Nanobody replacements against Rhabditida cathepsin X

Target, cathepsin X from Rhabditida (possibly a single domain): MNCRRLGKRFSPCGIAATKAFTTYAGGIYNEKTNDDIDHIISVHGWGVDPESSVPYWIGRNSWGTPWGENGWFRIVTSEYKNSSSKYNLKIEEDCVWADPIV

Starting nanobody, numbered sequentially rather than by an antibody scheme: DVQLVESGGGVVQPGGSLRLSCVASGYSIIYLIMGWYRQAPGKEREKVAHINAEGTAYYADSAKGRFTISRDESKNTVYLQMNSLRPEDTAAYYCRALSYDYNILYWGQGTLVTVSS

The predicted pose of the binder on its target:
């Protein structure tokens, strides 16, 4: 993980894996929650929706290909509603280098 | 495998202080999200504070201004300094680690904090 270098590289980041997120089936996700980070995903990139101008992260989850967008998800960034981490499962709070030295 | 051992719990009067310690073994805490959680009798477990791999601390509203999470990387230890304790802080306090590499939550055995006059 390295959120500072998200082009072609991926970054492990923590998220709050809420009950609602377990049923995500596509689109640019947002959810206001107070749940704590309990699950690691990888952030692989970012984009901006051309119709809504909503910026989003592109992530890969580990719940299999039937979940989400063939195992992938898109989720709002902290710029959404100027909200820092209110709507993005705290995905930006706990990111580390993509390939930690072991 | 990560193992977590808490210590420092006890009985204190309202307004008192305690310092909890969580010693981690099996993995360096610089690759873990480390946190303190608590569970009062009859209640759900709740976050108190966590410190991410880069050393940034986050607090629950109930802990802000009274509790401080910190870590000592050389001792592979995370601390919770609890000041201005209140009866509602009475709970079992658990250290938790979330591993980026394994995507696994690890829990300590818990240490009991009782705040009563």
């Amino acid at each position: 993980m390295n959120c500072r270098r998200l082009g072609k590289r991926f970054s492990p980041c923590g998220i709050a894996a809420t009950k609602a997120f377990t049923t995500y089936a596509g689109g640019i996700y947002n959810e206001k929650t107070n749940d704590d980070i309990d699950h690691i995903i990888s952030v692989h990139g970012w984009g901006v929706d051309p119709e809504s101008s909503v910026p989003y992260w592109i992530g890969r989850n580990s719940w299999g290909t039937p979940w989400g967008e063939n195992g992938w998800f898109r989720i709002v960034t902290s710029e959404y509603k100027n909200s820092s981490s209110k709507y993005n499962l705290k995905i930006e709070e706990d990111c580390v280098w993509a390939d930690p030295i072991v | 495998d990560v193992q977590l051992v808490e210590s420092g719990g006890g009985v204190v009067q309202p307004g008192g202080s305690l310092r909890l310690s969580c010693v981690a073994s099996g993995y360096s805490i610089i690759y873990l999200i480390m946190g303190w959680y608590r569970q009062a009798p009859g209640k759900e477990r709740e976050k108190v504070a966590h410190i991410n791999a880069e050393g940034t601390a986050y607090y629950a509203d109930s802990a802000k201004g009274r509790f401080t999470i910190s870590r000592d990387e050389s001792k592979n230890t995370v601390y919770l300094q609890m000041n201005s304790l209140r009866p509602e802080d009475t709970a079992a306090y658990y250290c938790r680690a979330l591993s980026y590499d394994y995507n696994i939550l690890y829990w300590g055995q818990g240490t009991l904090v009782t705040v009563s006059s």

All structures and binding outcomes here are predictions drawn from modeled interfaces, not measurements.

Step 1 makes three replacements in the starting nanobody, our initial reference: His50 to Tyr, Tyr100 to Val and Asn103 to Val. With these, affinity will probably fall sharply. The variant has no reliable pose. In the reference, CDR2's His50 hydrogen-bonds to target Asp94. In CDR3, Tyr100 bonds to the Asp94 backbone and lies against target Pro12, Ile40 and Val96, while Asn103 bonds to target His39 and the Ile40 backbone. Valine's side chain cannot hydrogen-bond, a plausible cost, but blame cannot be divided among the three.

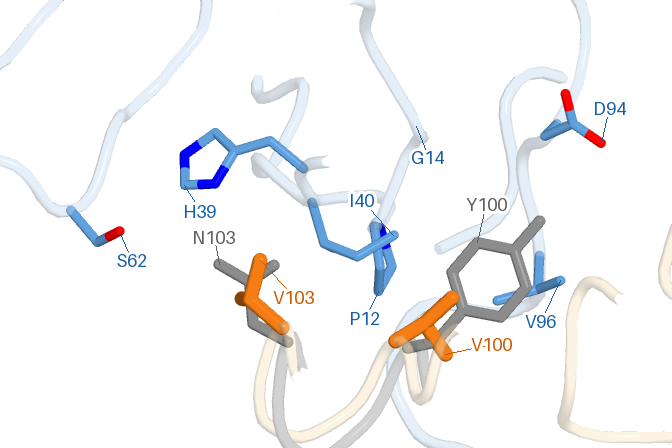
Tyr100 to Val and Asn103 to Val, laid onto the reference pose near target Pro12, His39, Ile40 and Val96, with old side chains gray, new ones orange and target residues blue. These views use one predicted model apiece and draw its polar contacts as dashes; the text goes by what most predictions agree on, which may be fewer bonds.

Step 2 tries Ala53 to Met in CDR2 and Leu105 to Val in CDR3. For this variant we'd expect much weaker binding than the reference's. Ala53 only grazes target Val96, and Leu105 rests on target Asp38. Both positions stay hydrophobic, yet the variant cannot be placed with confidence, and these contacts do not explain why.

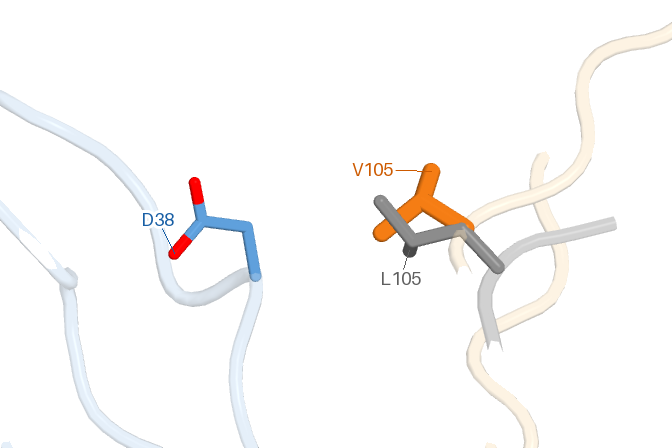
Leu105 to Val beside target Asp38.

Step 3 combines Tyr27 to Phe, Asn52 to Asp and Leu98 to Asn. The prediction classes it as strongly affinity-lowering. No dependable pose emerges. Tyr27, in CDR1, has no lasting contact to lose. Asn52, in CDR2, bonds to the backbone of target Glu93 and leans on Asp94, so Asp would put a negative charge beside acidic residues. Leu98, in CDR3, covers target Ile37, Asp38 and Ile40, a job for which a polar amide seems poorly suited.

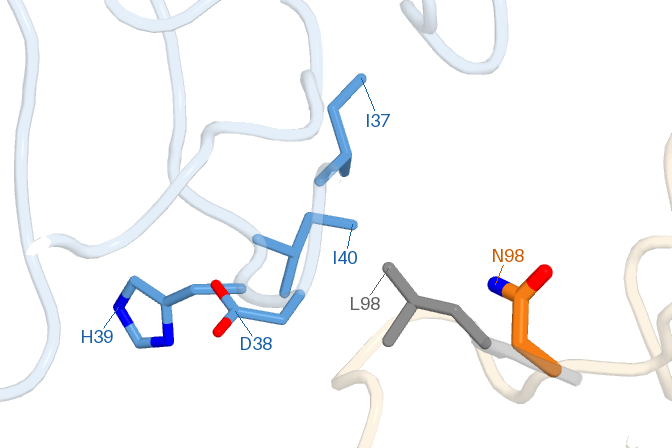
Leu98 to Asn near target Ile37, Asp38, His39 and Ile40.

Step 4 takes Tyr27 to Leu, Ser99 to Tyr and Leu105 to Lys. The predicted change in binding is a large decrease. The pose is again uncertain. Ser99, in CDR3, just brushes target Ile40, and a ring may not fit there. Lys105 might in principle pair with target Asp38, where leucine packed, but nothing here supports that. The starting design remains the reference.

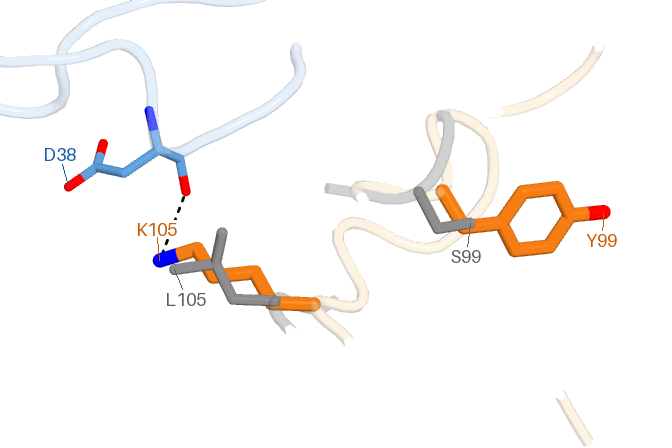
Leu105 to Lys and Ser99 to Tyr, with target Asp38.

Step 5 brings Glu54 to Leu and Tyr58 to Arg in CDR2, along with Tyr100 to Leu. Set against the reference, its modeled affinity comes out ahead. Glu54 hardly reached target Cys95, whereas Leu54 settles on target Val96. Arg58 keeps tyrosine's packing and backbone bond at target Glu93 and adds a salt bridge to Asp94. Leu100 holds target Ile40 and Val96 but gives up Pro12 and Asp94.

Nearby, the binder's Asn52 shifts its hydrogen bond from the Glu93 backbone to Asp94, Leu98 gains target His39, and Ile33 leaves Asp94. Framework Lys47 no longer sits close to the like-charged target Lys90. Better charge matching and hydrophobic cover of Val96 are plausible reasons for the gain, though neither is isolated. All three replacements enter the new reference.

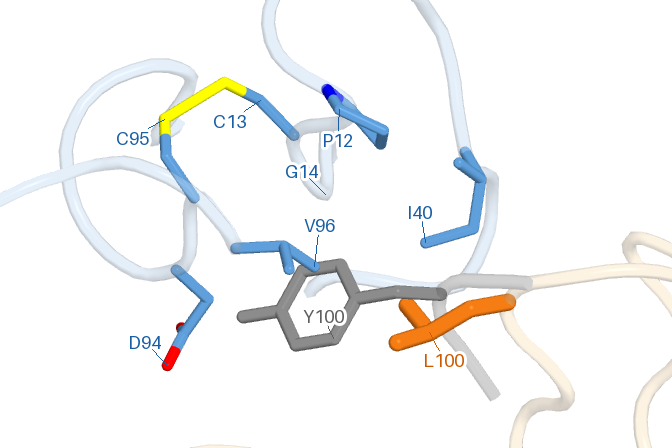
Tyr100 to Leu among target Pro12, Ile40, Asp94 and Val96.

Step 6 tests Ile33 to Leu, Arg58 to Tyr and Leu100 to Tyr. In that event, affinity will probably decrease. Position 33, in CDR1, moves from target Ile37 to Asp94. Tyr58 keeps hold of target Glu93 but cannot form the Asp94 salt bridge, and Tyr100 reaches only the Ile40 and Val96 that leucine already covered. The binder's Lys47 is back near target Lys90. The poorer charge pairing is a reasonable suspect.

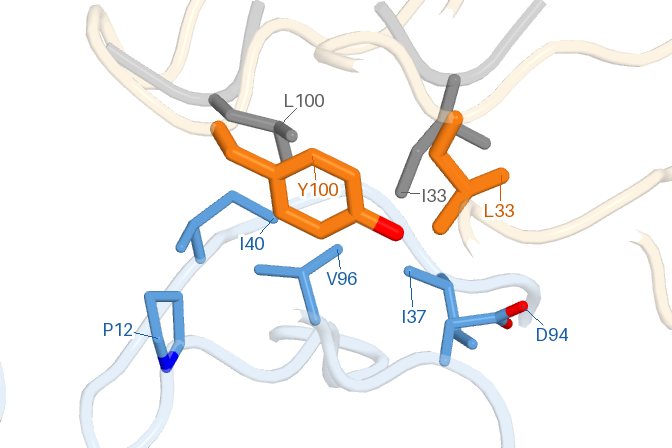
Leu100 to Tyr and Ile33 to Leu near target Ile37, Ile40, Asp94 and Val96.

Step 7 changes Leu54 to His, Leu100 to Ser and Asn103 to His. We'd expect this variant to bind far more weakly than the reference. It yields no trustworthy pose. Both leucines lay on target Val96, with Leu100 also on Ile40, and more polar side chains would probably cover these poorly. A histidine ring may also fail to reproduce Asn103's bonds to target His39 and Ile40.

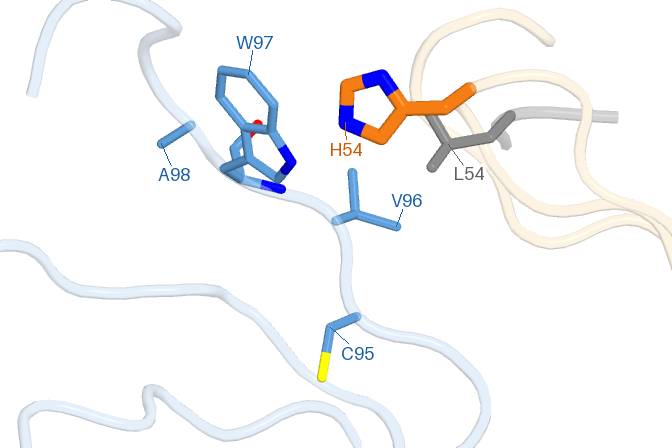
Leu54 to His near target Cys95, Val96 and Trp97.

Step 8 pairs Asn52 to Asp with Ser99 to Ala. The variant is predicted to be strongly affinity-lowering. Its placement is unresolved. Ser99 has only a marginal contact with target Ile40, but Asn52 now hydrogen-bonds to target Asp94. Aspartate keeps the shape while swapping a hydrogen-bond donor for a repelling charge. That reading also fits step 3, although Asp52 is never tested alone.

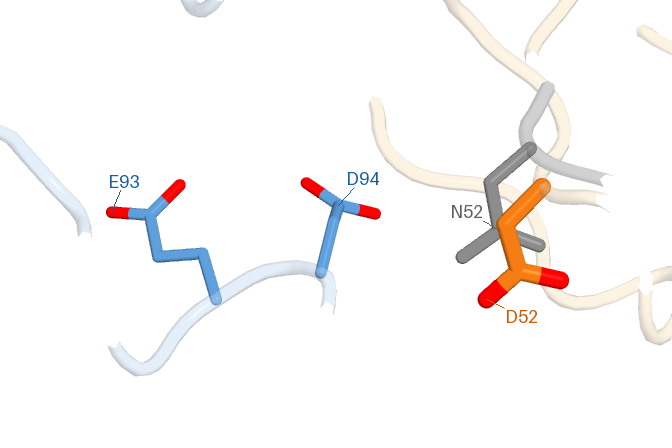
Asn52 to Asp beside target Glu93 and Asp94.

Step 9 introduces Ala57 to Ile, Arg58 to Thr and Leu105 to Val. The computed effect on binding is a steep drop. Position 57, in CDR2, has no stable contact either way, and Val105 still rests on target Asp38. Thr58, however, loses all of arginine's hold on target Glu93 and Asp94, presumably because it is too short. The binder's Leu98 also leaves target His39, and its Lys47 approaches target Lys90.

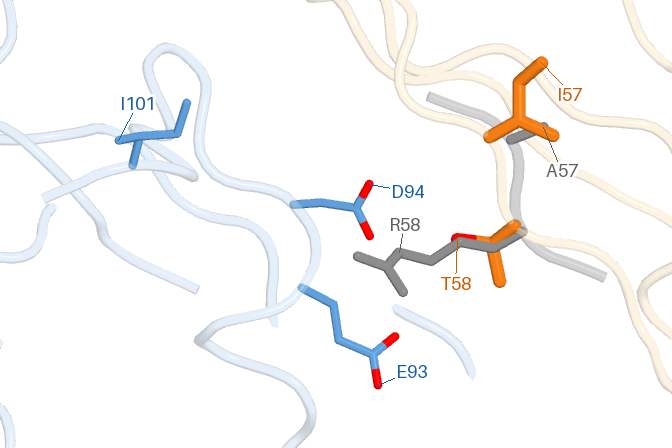
Arg58 to Thr and Ala57 to Ile, with target Glu93, Asp94 and Ile101.

Step 10 tries Arg58 to Leu and Leu98 to Lys. Its predicted affinity comes out far behind the reference's. There is no convincing pose. Leucine offers neither the charge nor the hydrogen bonding that Arg58 brings to target Glu93 and Asp94. Lys98 would push a charge into the spot where leucine packs on target Asp38, His39 and Ile40, which may be costly even with an aspartate nearby.

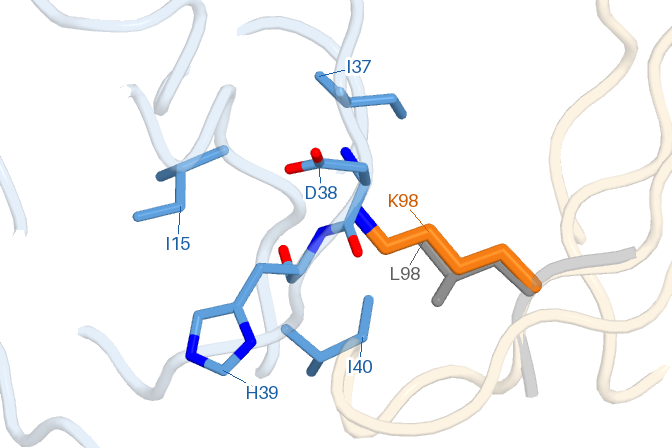
Leu98 to Lys, laid onto the reference pose near target Ile37, Asp38, His39 and Ile40.

Step 11 combines Arg58 to Lys, Arg96 to Trp and Asn103 to Ser. With these replacements, affinity will probably go down. Lys58 retains target Glu93 but misses the Asp94 salt bridge, so charge alone does not reproduce arginine's contacts. In CDR3, Arg96 had a salt bridge to target Asp36 and a bond to the Ile37 backbone, and Trp96 makes no lasting contact. Ser103 preserves the bonds to target His39 and Ile40, though not the packing on His39. The binder also loses Lys47's salt bridge to Asp36, Asn52's bond to Asp94 and Leu105's packing on Asp38. A looser grip on the target's aspartates may explain the decline.

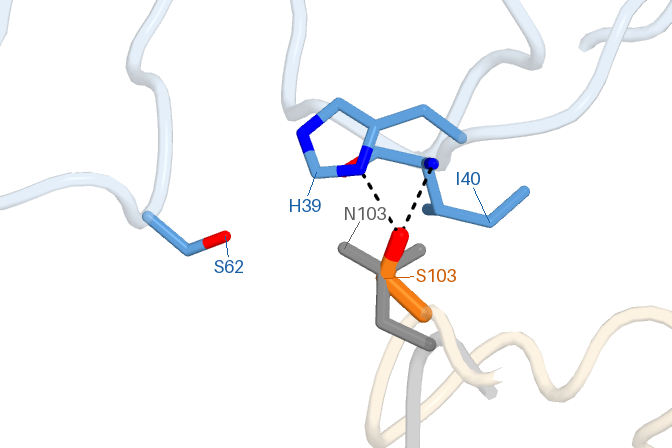
Asn103 to Ser near target His39, Ile40 and Ser62.

Step 12 takes Ser28 to Ile in CDR1, Ala57 to Thr and Leu105 to Val. Here we'd expect weaker binding than the reference's. Positions 28 and 57 make no steady contact before or after, and Val105 stays on target Asp38. The only loss is the binder's Leu98 packing on target His39, too little to explain the result with confidence.

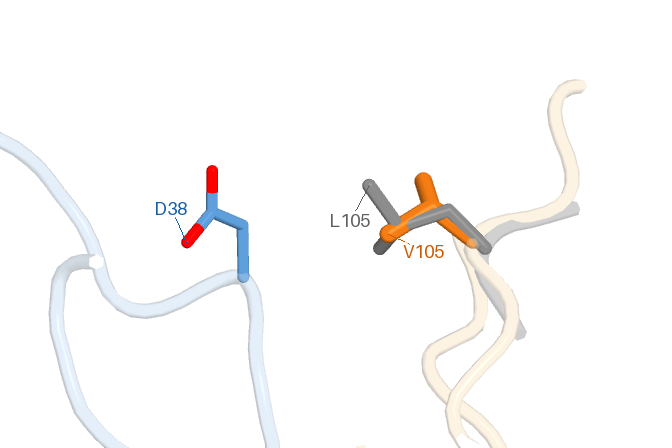
Leu105 to Val next to target Asp38.

Step 13 pairs Ile33 to Leu with Arg96 to Glu. The model marks it as severely affinity-lowering. No pose is well supported. Ile33 had rested on target Ile37, but Leu33 was compatible with a pose in step 6. Suspicion therefore leans toward Glu96, which would turn the salt bridge with target Asp36 into a repulsion and cannot donate arginine's bond to the Ile37 backbone.

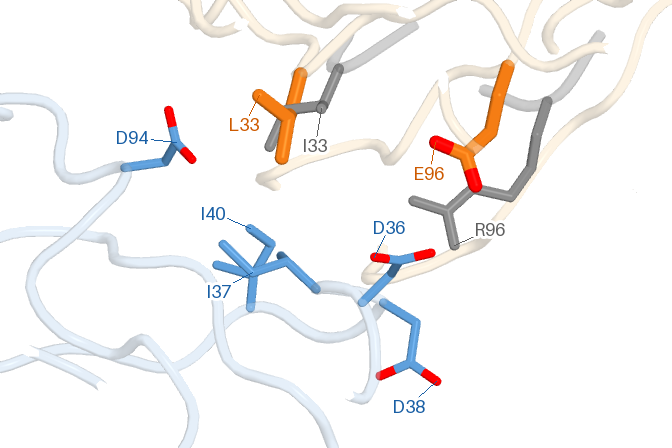
Ile33 to Leu and Arg96 to Glu near target Asp36, Ile37 and Asp38.

Step 14 changes Ile33 to Phe, Leu98 to Val and Asn103 to Gly. The expected change in binding is a large loss. The variant finds no reliable placement. All three positions face the target strand region from Ile37 to Ile40. Phe33 adds bulk by Ile37, Val98 shortens the side chain covering Asp38 to Ile40, and Gly103 has no side chain to bond with His39. Any of these could spoil the fit. The step 5 design is still the reference.

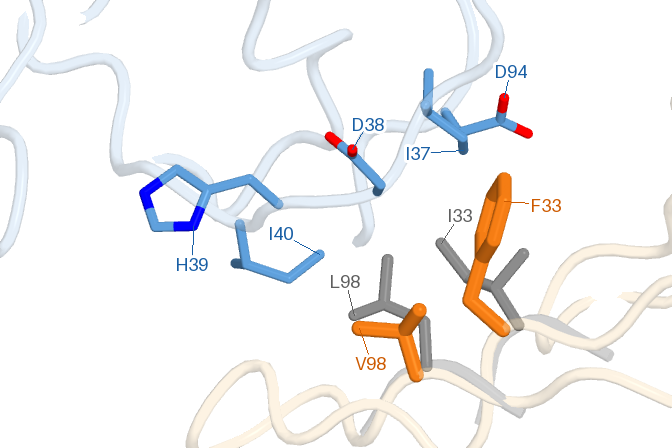
Ile33 to Phe and Leu98 to Val, laid onto the reference pose near target Ile37 to Ile40 and Asp94.

Step 15 makes two CDR3 replacements, Tyr102 to Arg and Ile104 to Arg. Against the reference, predicted affinity comes out ahead. Neither position holds a contact before or after, and the binder's Leu98 even loses target His39, so contacts do not explain the gain. Added positive charge might favor this acidic site at a distance, or the loop's shape might change. Both arginines join the reference.

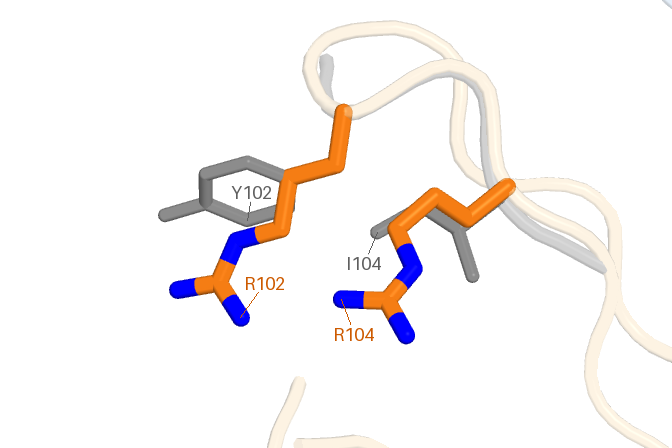
Tyr102 to Arg and Ile104 to Arg, with no target residue close enough to draw.

Step 16 returns to Ala53 to Met and Leu105 to Val. This time affinity will probably stay about where it is. Met53 packs on target Val96, which alanine only grazed, and Val105 keeps target Asp38. The binder's Leu98 gains target Ile37, while framework Tyr37 stops packing on target Asp36, so gains and losses may cancel. The same pair fared far worse in step 2, which shows how much an outcome can depend on the surrounding sequence. The reference is unchanged.

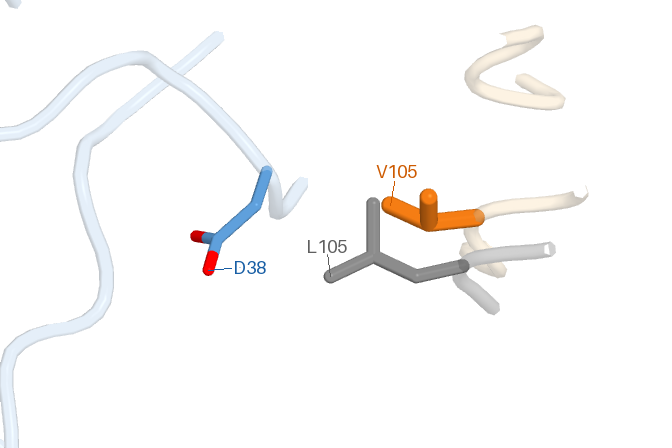
Leu105 to Val alongside target Asp38.

Step 17 tests Leu54 to Trp, Ser99 to Asn and Leu105 to Val. For this variant we'd expect binding well below the reference's. Trp54 still packs on target Val96 and adds a bond to its backbone. However, Asn99 loses serine's faint contact with target Ile40, Val105 scarcely reaches target Asp38, and the binder's Ile33 comes off target Ile37. The bulky ring or the altered CDR3 may be easing the binder away from that stretch. An added hydrogen bond does not guarantee a better design.

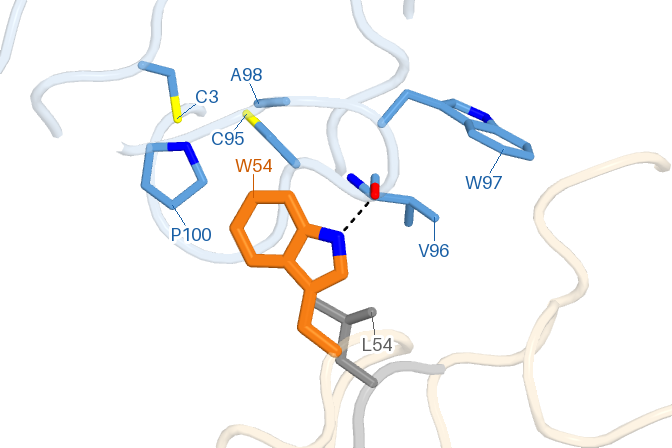
Leu54 to Trp near target Cys95, Val96 and Trp97.

Step 18 combines Ile29 to Ser in CDR1, Ala57 to Leu and Leu105 to Val. It is predicted to be strongly affinity-enhancing. Positions 29 and 57 have no steady contact in either form, and Val105 packs on target Asp38 as leucine did. The changes appear elsewhere in the binder: Leu32 gains target Ile40 and Ile33 gains Asp94, while packing is lost between Lys47 and target Asp36, His50 and Asp94, and Leu54 and Val96. This suggests that CDR1 reseats itself, but the contacts do not account for so large a gain, and no single replacement can be credited. All three are kept.

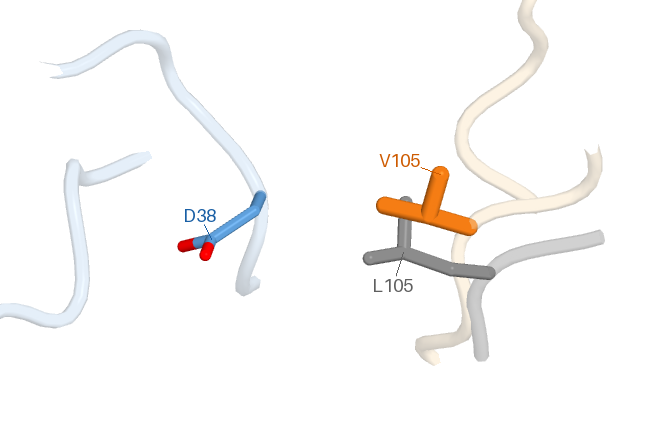
Leu105 to Val against target Asp38.

The step 18 design is the best overall, with a confidently modeled interface and predicted binding far stronger than at the start. It carries Ser29, Leu54, Leu57, Arg58, Leu100, Arg102, Arg104 and Val105.

Final nanobody: DVQLVESGGGVVQPGGSLRLSCVASGYSSIYLIMGWYRQAPGKEREKVAHINALGTLRYADSAKGRFTISRDESKNTVYLQMNSLRPEDTAAYYCRALSLDRNRVYWGQGTLVTVSS

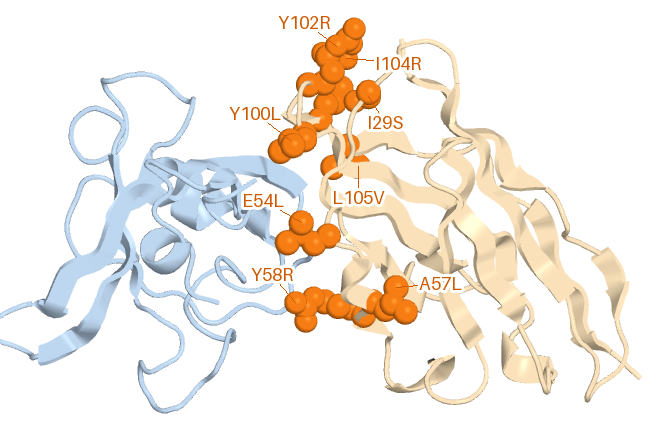
The whole final complex, with the target pale blue, the binder pale orange and side chains that differ from the start as orange spheres.

At target Glu93 and Asp94, the predictions favor hydrogen-bond donors and a far-reaching positive charge, supplied by the binder's His50, Asn52 and Arg58. Along target Asp36 to Ile40, they favor binder Tyr37 bonding to Asp36, Arg96 bonding to the Ile37 backbone, and a small polar side chain, Asn103, bonding to His39 and the Ile40 backbone.

Around these polar anchors, the predictions favor medium-sized aliphatic side chains. In the final model, the binder's Leu32, Leu98 and Leu100 surround target Ile40, with Leu100 also on Pro12. Binder Ile33 lies on Ile37 and Asp94, Leu54 on Trp97, and Val105 on Asp38. Arginines at binder positions 102 and 104 are favored as a pair, despite making no direct contact.

The predictions disfavor variants with acidic residues at binder positions 52 or 96, anything tried in place of Arg58 or Leu98, His or Trp at 54, Val or Ser at 100, and Val, His or Gly at 103. Every replacement was tested in combination, so these preferences are inferences to recheck in each new sequence.